# Nanobody replacements against a peptidase A2 domain

The target was a peptidase A2 domain-containing protein from an unclassified Candidatus Omnitrophota bacterium, and the binder was a 121-residue nanobody. All structures were modelled, and effects on binding were judged in silico rather than measured.

Target sequence: MTLLRIPYCQISTSQLPFQKHKNLPFLKVGLQNHNSQAVKLVAFIDTGAQWCLFSKSYAKILGIHDYKSGVPILISGIGGNVPQNTAYFHDLTLAIFNDQKHPNYKDAVKIDTKVGFLEKDIGVAGILGVYGFLDHFKFIANIPQQYFEIEYLF

Starting nanobody: QVQLVESGGGLVQAGGSLRLSCAASGFTSSPSSMAWYRQAPGKEREWVAAIQVISGSTRYADSVKGRFTISRDNAKNTVYLQMNSLKPEDTAVYYCNVRAFSLATGRENYWGQGTQVTVSA

Predicted starting complex, target first:
């Protein structure tokens, strides 16, 4: 199993005096609909998320005519003030690319799982949570050095 | 009720071959992946090989690459582990593992009772 070391991605979204930038662990991944249609996207790894969740805009690209045909689950945010959101779950294959600069499905780690398409946009293409991602990978955050590492344990 | 039944273990000389089988039954939801793990005496259980049910993608631990092959029979919900060029360090109890993902209960993870593989010098 190949250990991947990936730099944190810096984004500038803060307006607060003490919050200038967010450093987030972004990972390029693929979604495949049972080997027929596929899409590449950049998702952020969130150890506080239970589910893998994606923008509903990807559903049609994947040949899912109505994203709401999936199983609905209410998604609640931490802290109580995040608006409620619903995700519609579908069976898909998550592909994790060994080469992040030159993604290749042939050597990707593929995980058959359930992922949710969000009714309300959350400003990112996707979130990689516990079920379907973190339960298959060792994840090491190295904030002082500004990289993370992932290693597939299956 | 979910049942996993391993078979095919036994005693074999180094350089020999064995084929393990795991028959899975009683699932209310379809499995997403099937895998083999092994545990040698005094060691932690380690992953050996896995297969994704729908995509057919396979992965192997480095210690068994090129010697072991995981496969699945679509019609029977049965996973196999073909073990060639066996070494004494392959001696372990081999466990079948089936994973299913249920939105009601989250991750479901089932284990067989294990089958002993002993490789003599």
């Amino acid at each position: 199993m190949t250990l991947l070391r990936i730099p944190y991605c810096q984004i500038s979204t803060s307006q607060l005096p003490f919050q200038k930038h967010k450093n987030l662990p972004f990972l390029k991944v693929g979604l495949q609909n049972h080997n027929s249609q596929a899409v590449k996207l950049v998702a952020f790894i969130d150890t506080g998320a239970q589910w893998c969740l994606f923008s509903k805009s990807y559903a049609k690209i994947l040949g899912i005519h109505d994203y709401k045909s999936g199983v609905p689950i209410l998604i609640s945010g931490i802290g109580g003030n995040v608006p409620q959101n619903t995700a519609y779950f579908h069976d898909l294959t998550l592909a994790i690319f060994n080469d992040q600069k030159h993604p290749n499905y042939k050597d990707a780690v593929k995980i058959d799982t359930k992922v949710g398409f969000l009714e309300k946009d959350i400003g990112v293409a996707g979130i990689l949570g516990v079920y379907g991602f973190l339960d298959h990978f060792k994840f090491i955050a190295n904030i002082p050095q500004q990289y993370f590492e992932i290693e597939y344990l299956f | 009720q979910v049942q996993l039944v391993e078979s095919g273990g036994g005693l074999v000389q180094a350089g020999g071959s064995l084929r393990l089988s795991c028959a899975a039954s009683g699932f209310t939801s379809s499995p997403s992946s099937m895998a083999w793990y092994r545990q040698a005496p005094g060691k932690e259980r380690e992953w050996v090989a896995a297969i994704q049910v729908i995509s057919g993608s396979t992965r192997y631990a480095d210690s068994v690459k090129g010697r072991f092959t995981i496969s699945r029979d679509n019609a029977k919900n049965t996973v196999y582990l073909q073990m060639n060029s066996l070494k004494p360090e392959d001696t372990a109890v081999y466990y079948c593992n089936v994973r299913a993902f249920s939105l009601a209960t989250g991750r479901e993870n089932y284990w067989g009772q294990g089958t002993q593989v002993t490789v003599s010098a």

Numbering runs sequentially along each chain and follows no antibody scheme. All replacements were in the nanobody.

In the starting design, CDR2 lay against a target strand, where nanobody Q52, I54 and S55 hydrogen-bonded to target D112. In CDR3, F101 and L103 rested on a largely hydrophobic patch around target W51, and R107 reached target D135. Framework Y37 and W47, along with CDR3 R99, met the target's last residue, F154. This was the first working design.

## Design 1: Q52G

Q52 in CDR2 lay against target K110 and I111 and hydrogen-bonded to the backbone of D112. Glycine was predicted to weaken binding, and no reliable pose emerged. Removing the side chain probably cost both the packing and the hydrogen bond.

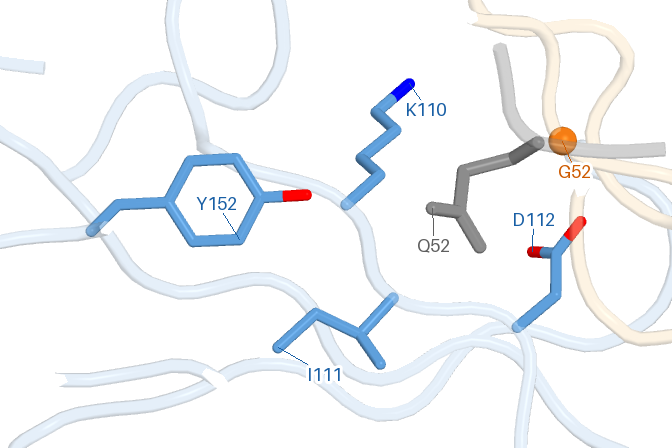
Q52G beside target K110, I111, D112 and Y152, with the old side chain gray, the new one orange and target residues blue. These views use one predicted model apiece and draw its polar contacts as dashes; some don't hold up in repeat predictions, and the text doesn't count them.

## Design 2: G106V

G106 in CDR3 only grazed target Y131. The valine variant underperformed badly in silico and could not be placed with confidence. So faint a contact does not explain this, though the loop may need a backbone shape that glycine adopts easily.

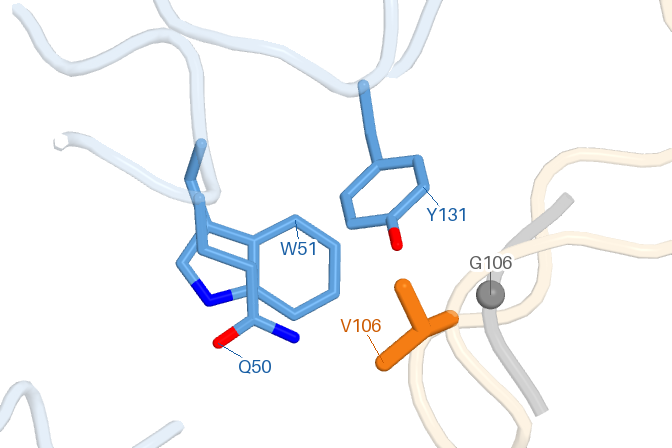
G106V near target Q50, W51 and Y131.

## Design 3: S55H

S55 in CDR2 hydrogen-bonded to target D112 through both backbone and side chain. Histidine was expected to reduce affinity and left the binding mode uncertain. Its ring probably could not reproduce the close fit of serine's hydroxyl.

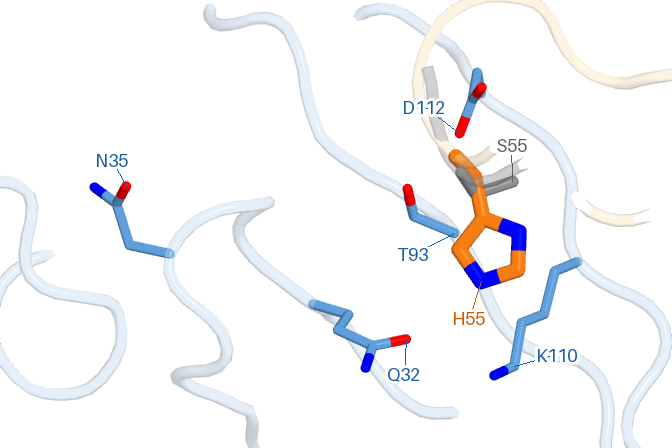
S55H with target T93, K110 and D112.

## Design 4: S32K/S55T/R107N

S32 in CDR1 brushed target D112, S55 hydrogen-bonded to it, and R107 lay against target D135 and bonded to its backbone. The result was a large predicted loss, with no dependable pose. Disturbing the bonds to both aspartates was a plausible cause, but the individual effects could not be separated.

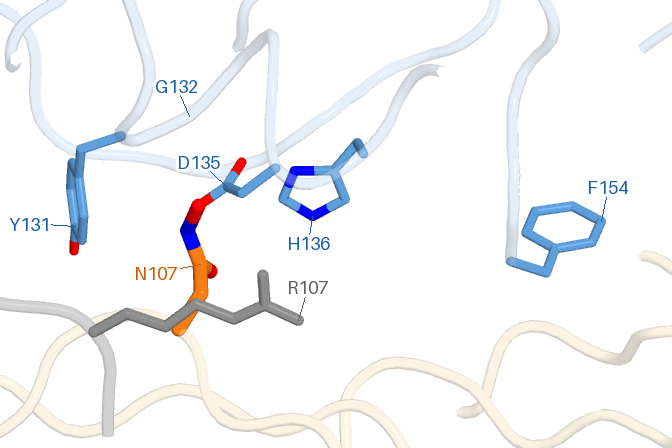
R107N near target Y131, D135 and H136.

## Design 5: S55V/F101K

S55 bonded to target D112, while F101 in CDR3 sat against target W51, T113, K114 and Y131. The pair was predicted to diminish binding sharply, and the model found no convincing arrangement. Valine lacks a hydroxyl, and lysine would bring a positive charge near target K114; either could have contributed.

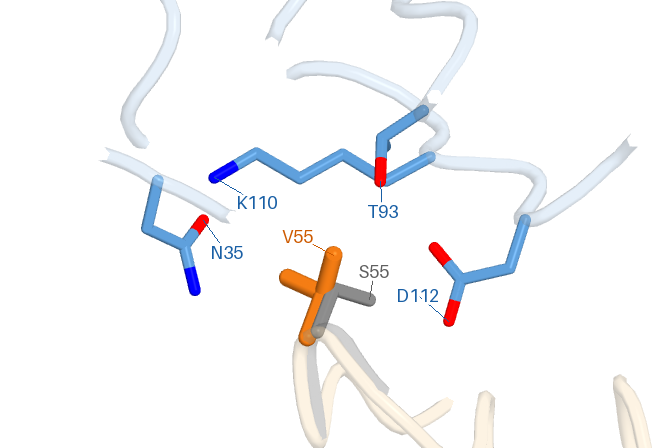
S55V overlaid on the earlier pose, with target T93, K110 and D112.

## Design 6: I54N/R99F/R107N

I54 in CDR2 touched target H34 and bonded through its backbone to D112. R99 rested on target F154, and R107 engaged target D135. This design substantially underperformed in silico, without a trustworthy pose. Three contact sites changed at once, so the cause remained open.

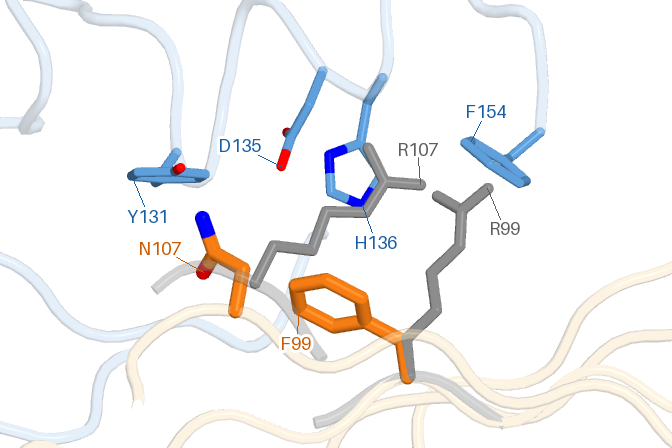
R99F and R107N overlaid on the earlier pose, with target Y131, D135, H136 and F154.

## Design 7: S32M/V53T

S32 in CDR1 and V53 in CDR2 each made only marginal contact with target D112. Their replacement brought a large predicted gain, and this became the working design.

M32 lay along target D112, T113 and K114, and the backbone of T53 hydrogen-bonded to D112. Nanobody S30 gained a hydrogen bond to target K114, and I54 gained packing against target D91 and D112. Q52 lost its contact with target I111, and R99 with target F154. Methionine's long, flexible side chain may have filled space along the strand while CDR2 settled closer, although neither replacement was tested alone.

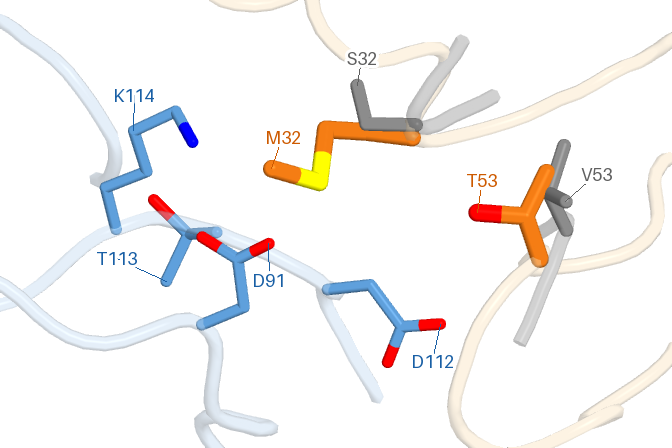
S32M and V53T with target D91, D112, T113 and K114.

## Design 8: S33A

S33 in CDR1 had no consistent target contact. Alanine was predicted to boost binding and was carried into the working design.

A33 also lacked a consistent contact, but nanobody A50 and R99 now met target F154 while R59 no longer did. The effect was presumably indirect: losing the hydroxyl may have helped neighbouring residues settle around that aromatic ring.

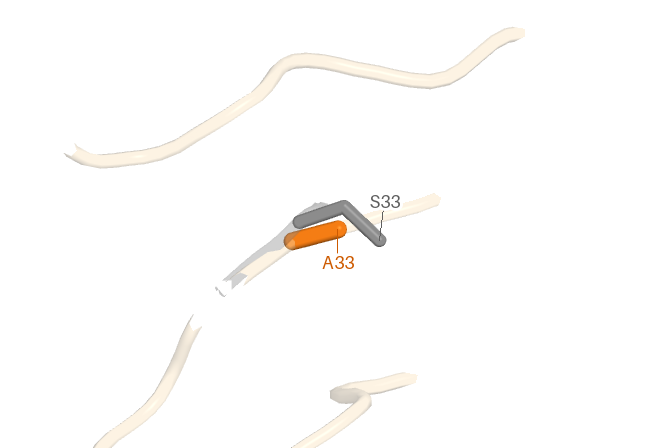
S33A, with no target residue close enough to draw.

## Design 9: S55I/R107P

S55 now touched target T93 as well as bonding to D112, and R107 still engaged target D135. The two replacements were expected to reduce affinity greatly, and no credible pose was found. Neither new side chain can form hydrogen bonds, and proline may also have distorted CDR3.

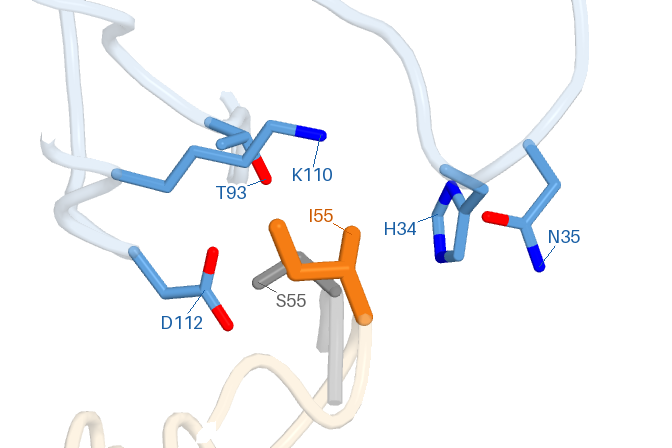
S55I overlaid on the earlier pose, with target T93, K110 and D112.

## Design 10: G106S/R107E

G106 skimmed target Y131, and its neighbour R107 bonded to the backbone of target D135. A steep predicted loss followed, with the placement unresolved. Glutamate could have been repelled by D135, and losing glycine may again have strained the loop.

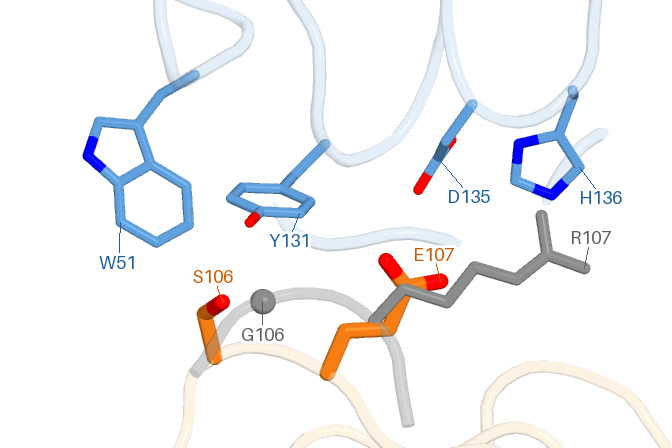
G106S and R107E overlaid on the earlier pose, with target W51, Y131, D135 and H136.

## Design 11: F101L/S102D/T105R

In CDR3, F101 contacted target W51, T113, K114 and Y131, while S102 grazed target W51 and T105 grazed Y131. The variant outperformed the working design in silico and took its place.

L101 kept all those contacts except Y131, D102 still only brushed W51, and R105 had no lasting contact. The unchanged R107 gained a salt bridge with target D135. A small rearrangement of the loop may have favored that charge pair, but no single replacement could be credited.

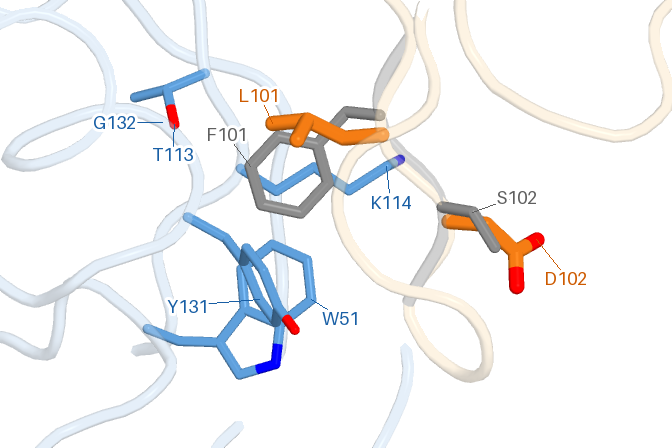
F101L and S102D with target W51, T113, K114 and Y131.

## Design 12: I54H/R99L/R107H

I54 lay against target H34, D91 and D112. R99 touched target F154 and bonded to its backbone, and R107 held the salt bridge with target D135. The combination was predicted to weaken binding severely and yielded no reliable complex. Losing the reach and charge of both arginines may have mattered, as may the ring at position 54.

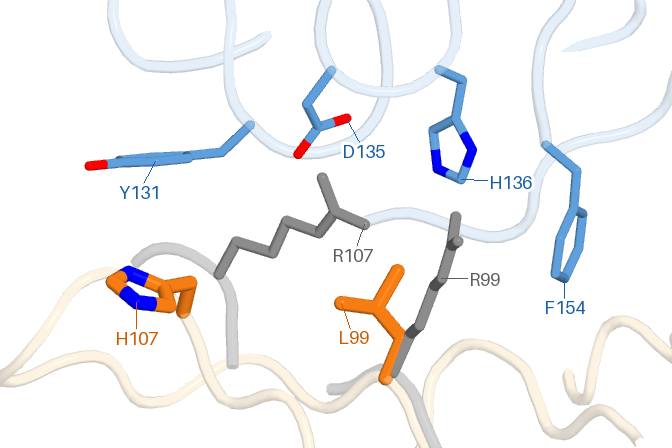
R99L and R107H overlaid on the earlier pose, with target Y131, D135, H136 and F154.

## Design 13: Q52E/L101F

Q52 touched target K110 and D112 and bonded to the D112 backbone, while L101 sat against target W51, T113 and K114. This pair produced a large predicted loss.

E52 kept the hydrogen bond but placed a negative charge beside D112. F101 regained target Y131, while nanobody A35, A50 and R99 lost contact with target F154. Since earlier working designs had accommodated F101, charge repulsion was the likelier cause, though it was not isolated.

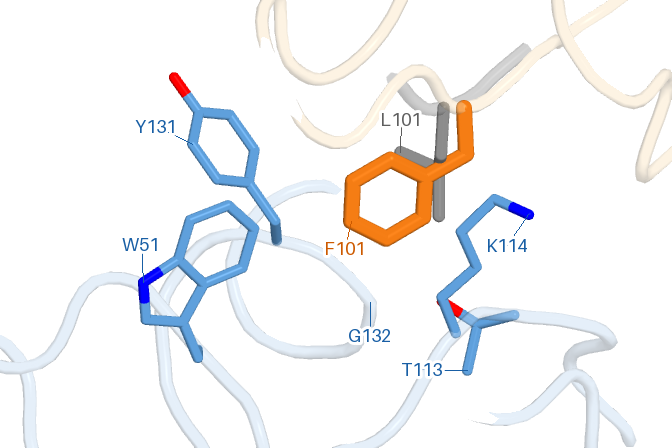
L101F with target W51, T113, K114 and Y131.

## Design 14: S55T

S55 lay against target T93 and hydrogen-bonded to D112. Threonine alone was predicted to diminish binding greatly, leaving no convincing pose. Because it retains a hydroxyl, its extra methyl group was probably the difficulty. A tight site would fit the predicted losses in every design with a larger residue here.

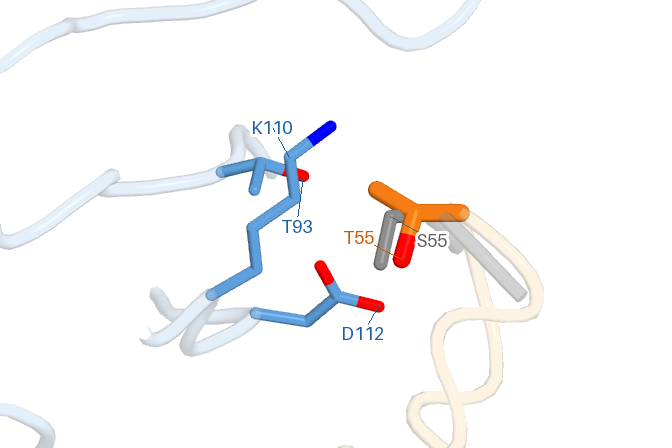
S55T overlaid on the earlier pose, with target T93, K110 and D112.

## Design 15: I54Y/G56K/R107Q

I54 contacted target H34, D91 and D112, G56 in CDR2 brushed target D112, and R107 paired with target D135. The variant underperformed by a wide margin in silico, and its pose was uncertain. Added bulk may have crowded the CDR2 turn, and neutral glutamine could not keep the salt bridge.

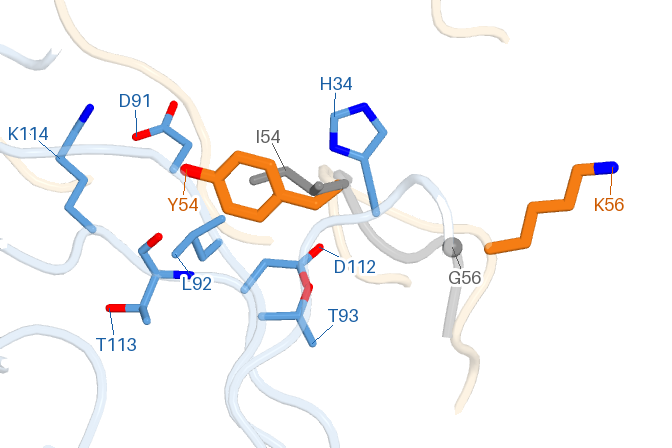
I54Y and G56K overlaid on the earlier pose, with target H34, D91, T93 and D112.

## The final design and what the predictions favor

Design 11 was the best overall, carrying S32M/S33A/V53T/F101L/S102D/T105R. It far outperformed the start in silico, and its interface was modelled with confidence.

Final nanobody: QVQLVESGGGLVQAGGSLRLSCAASGFTSSPMAMAWYRQAPGKEREWVAAIQTISGSTRYADSVKGRFTISRDNAKNTVYLQMNSLKPEDTAVYYCNVRALDLARGRENYWGQGTQVTVSA

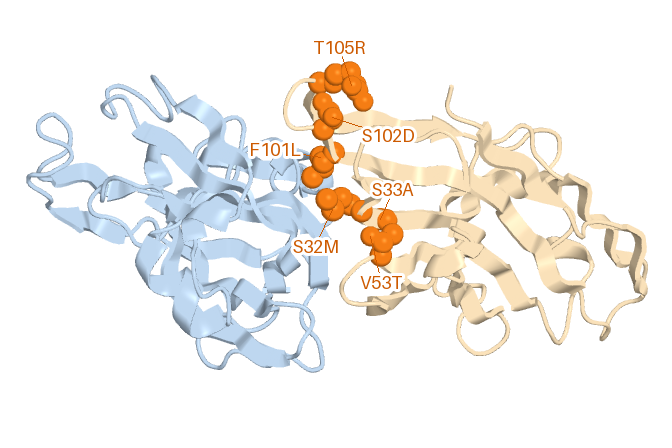
The final complex, with the target pale blue, the nanobody pale orange and side chains that differ from the start as orange spheres.

The predictions favored a close hydrogen-bond network around target D112, built from neutral Q52, small S55 and the backbones of T53 and I54, with M32 lying along the same strand. The patch around target W51 suited hydrophobic side chains at nanobody positions 101 and 103. Target F154 was accommodated by small A33, A35 and A50 alongside W47 and R99. Target D135 paired with the long, positive R107; every design lacking that arginine was predicted to bind much more weakly, although each also carried other replacements.

The predictions argued against enlarging S55, removing the Q52 side chain or replacing G106 and, less certainly, against a negative charge at position 52 or 107.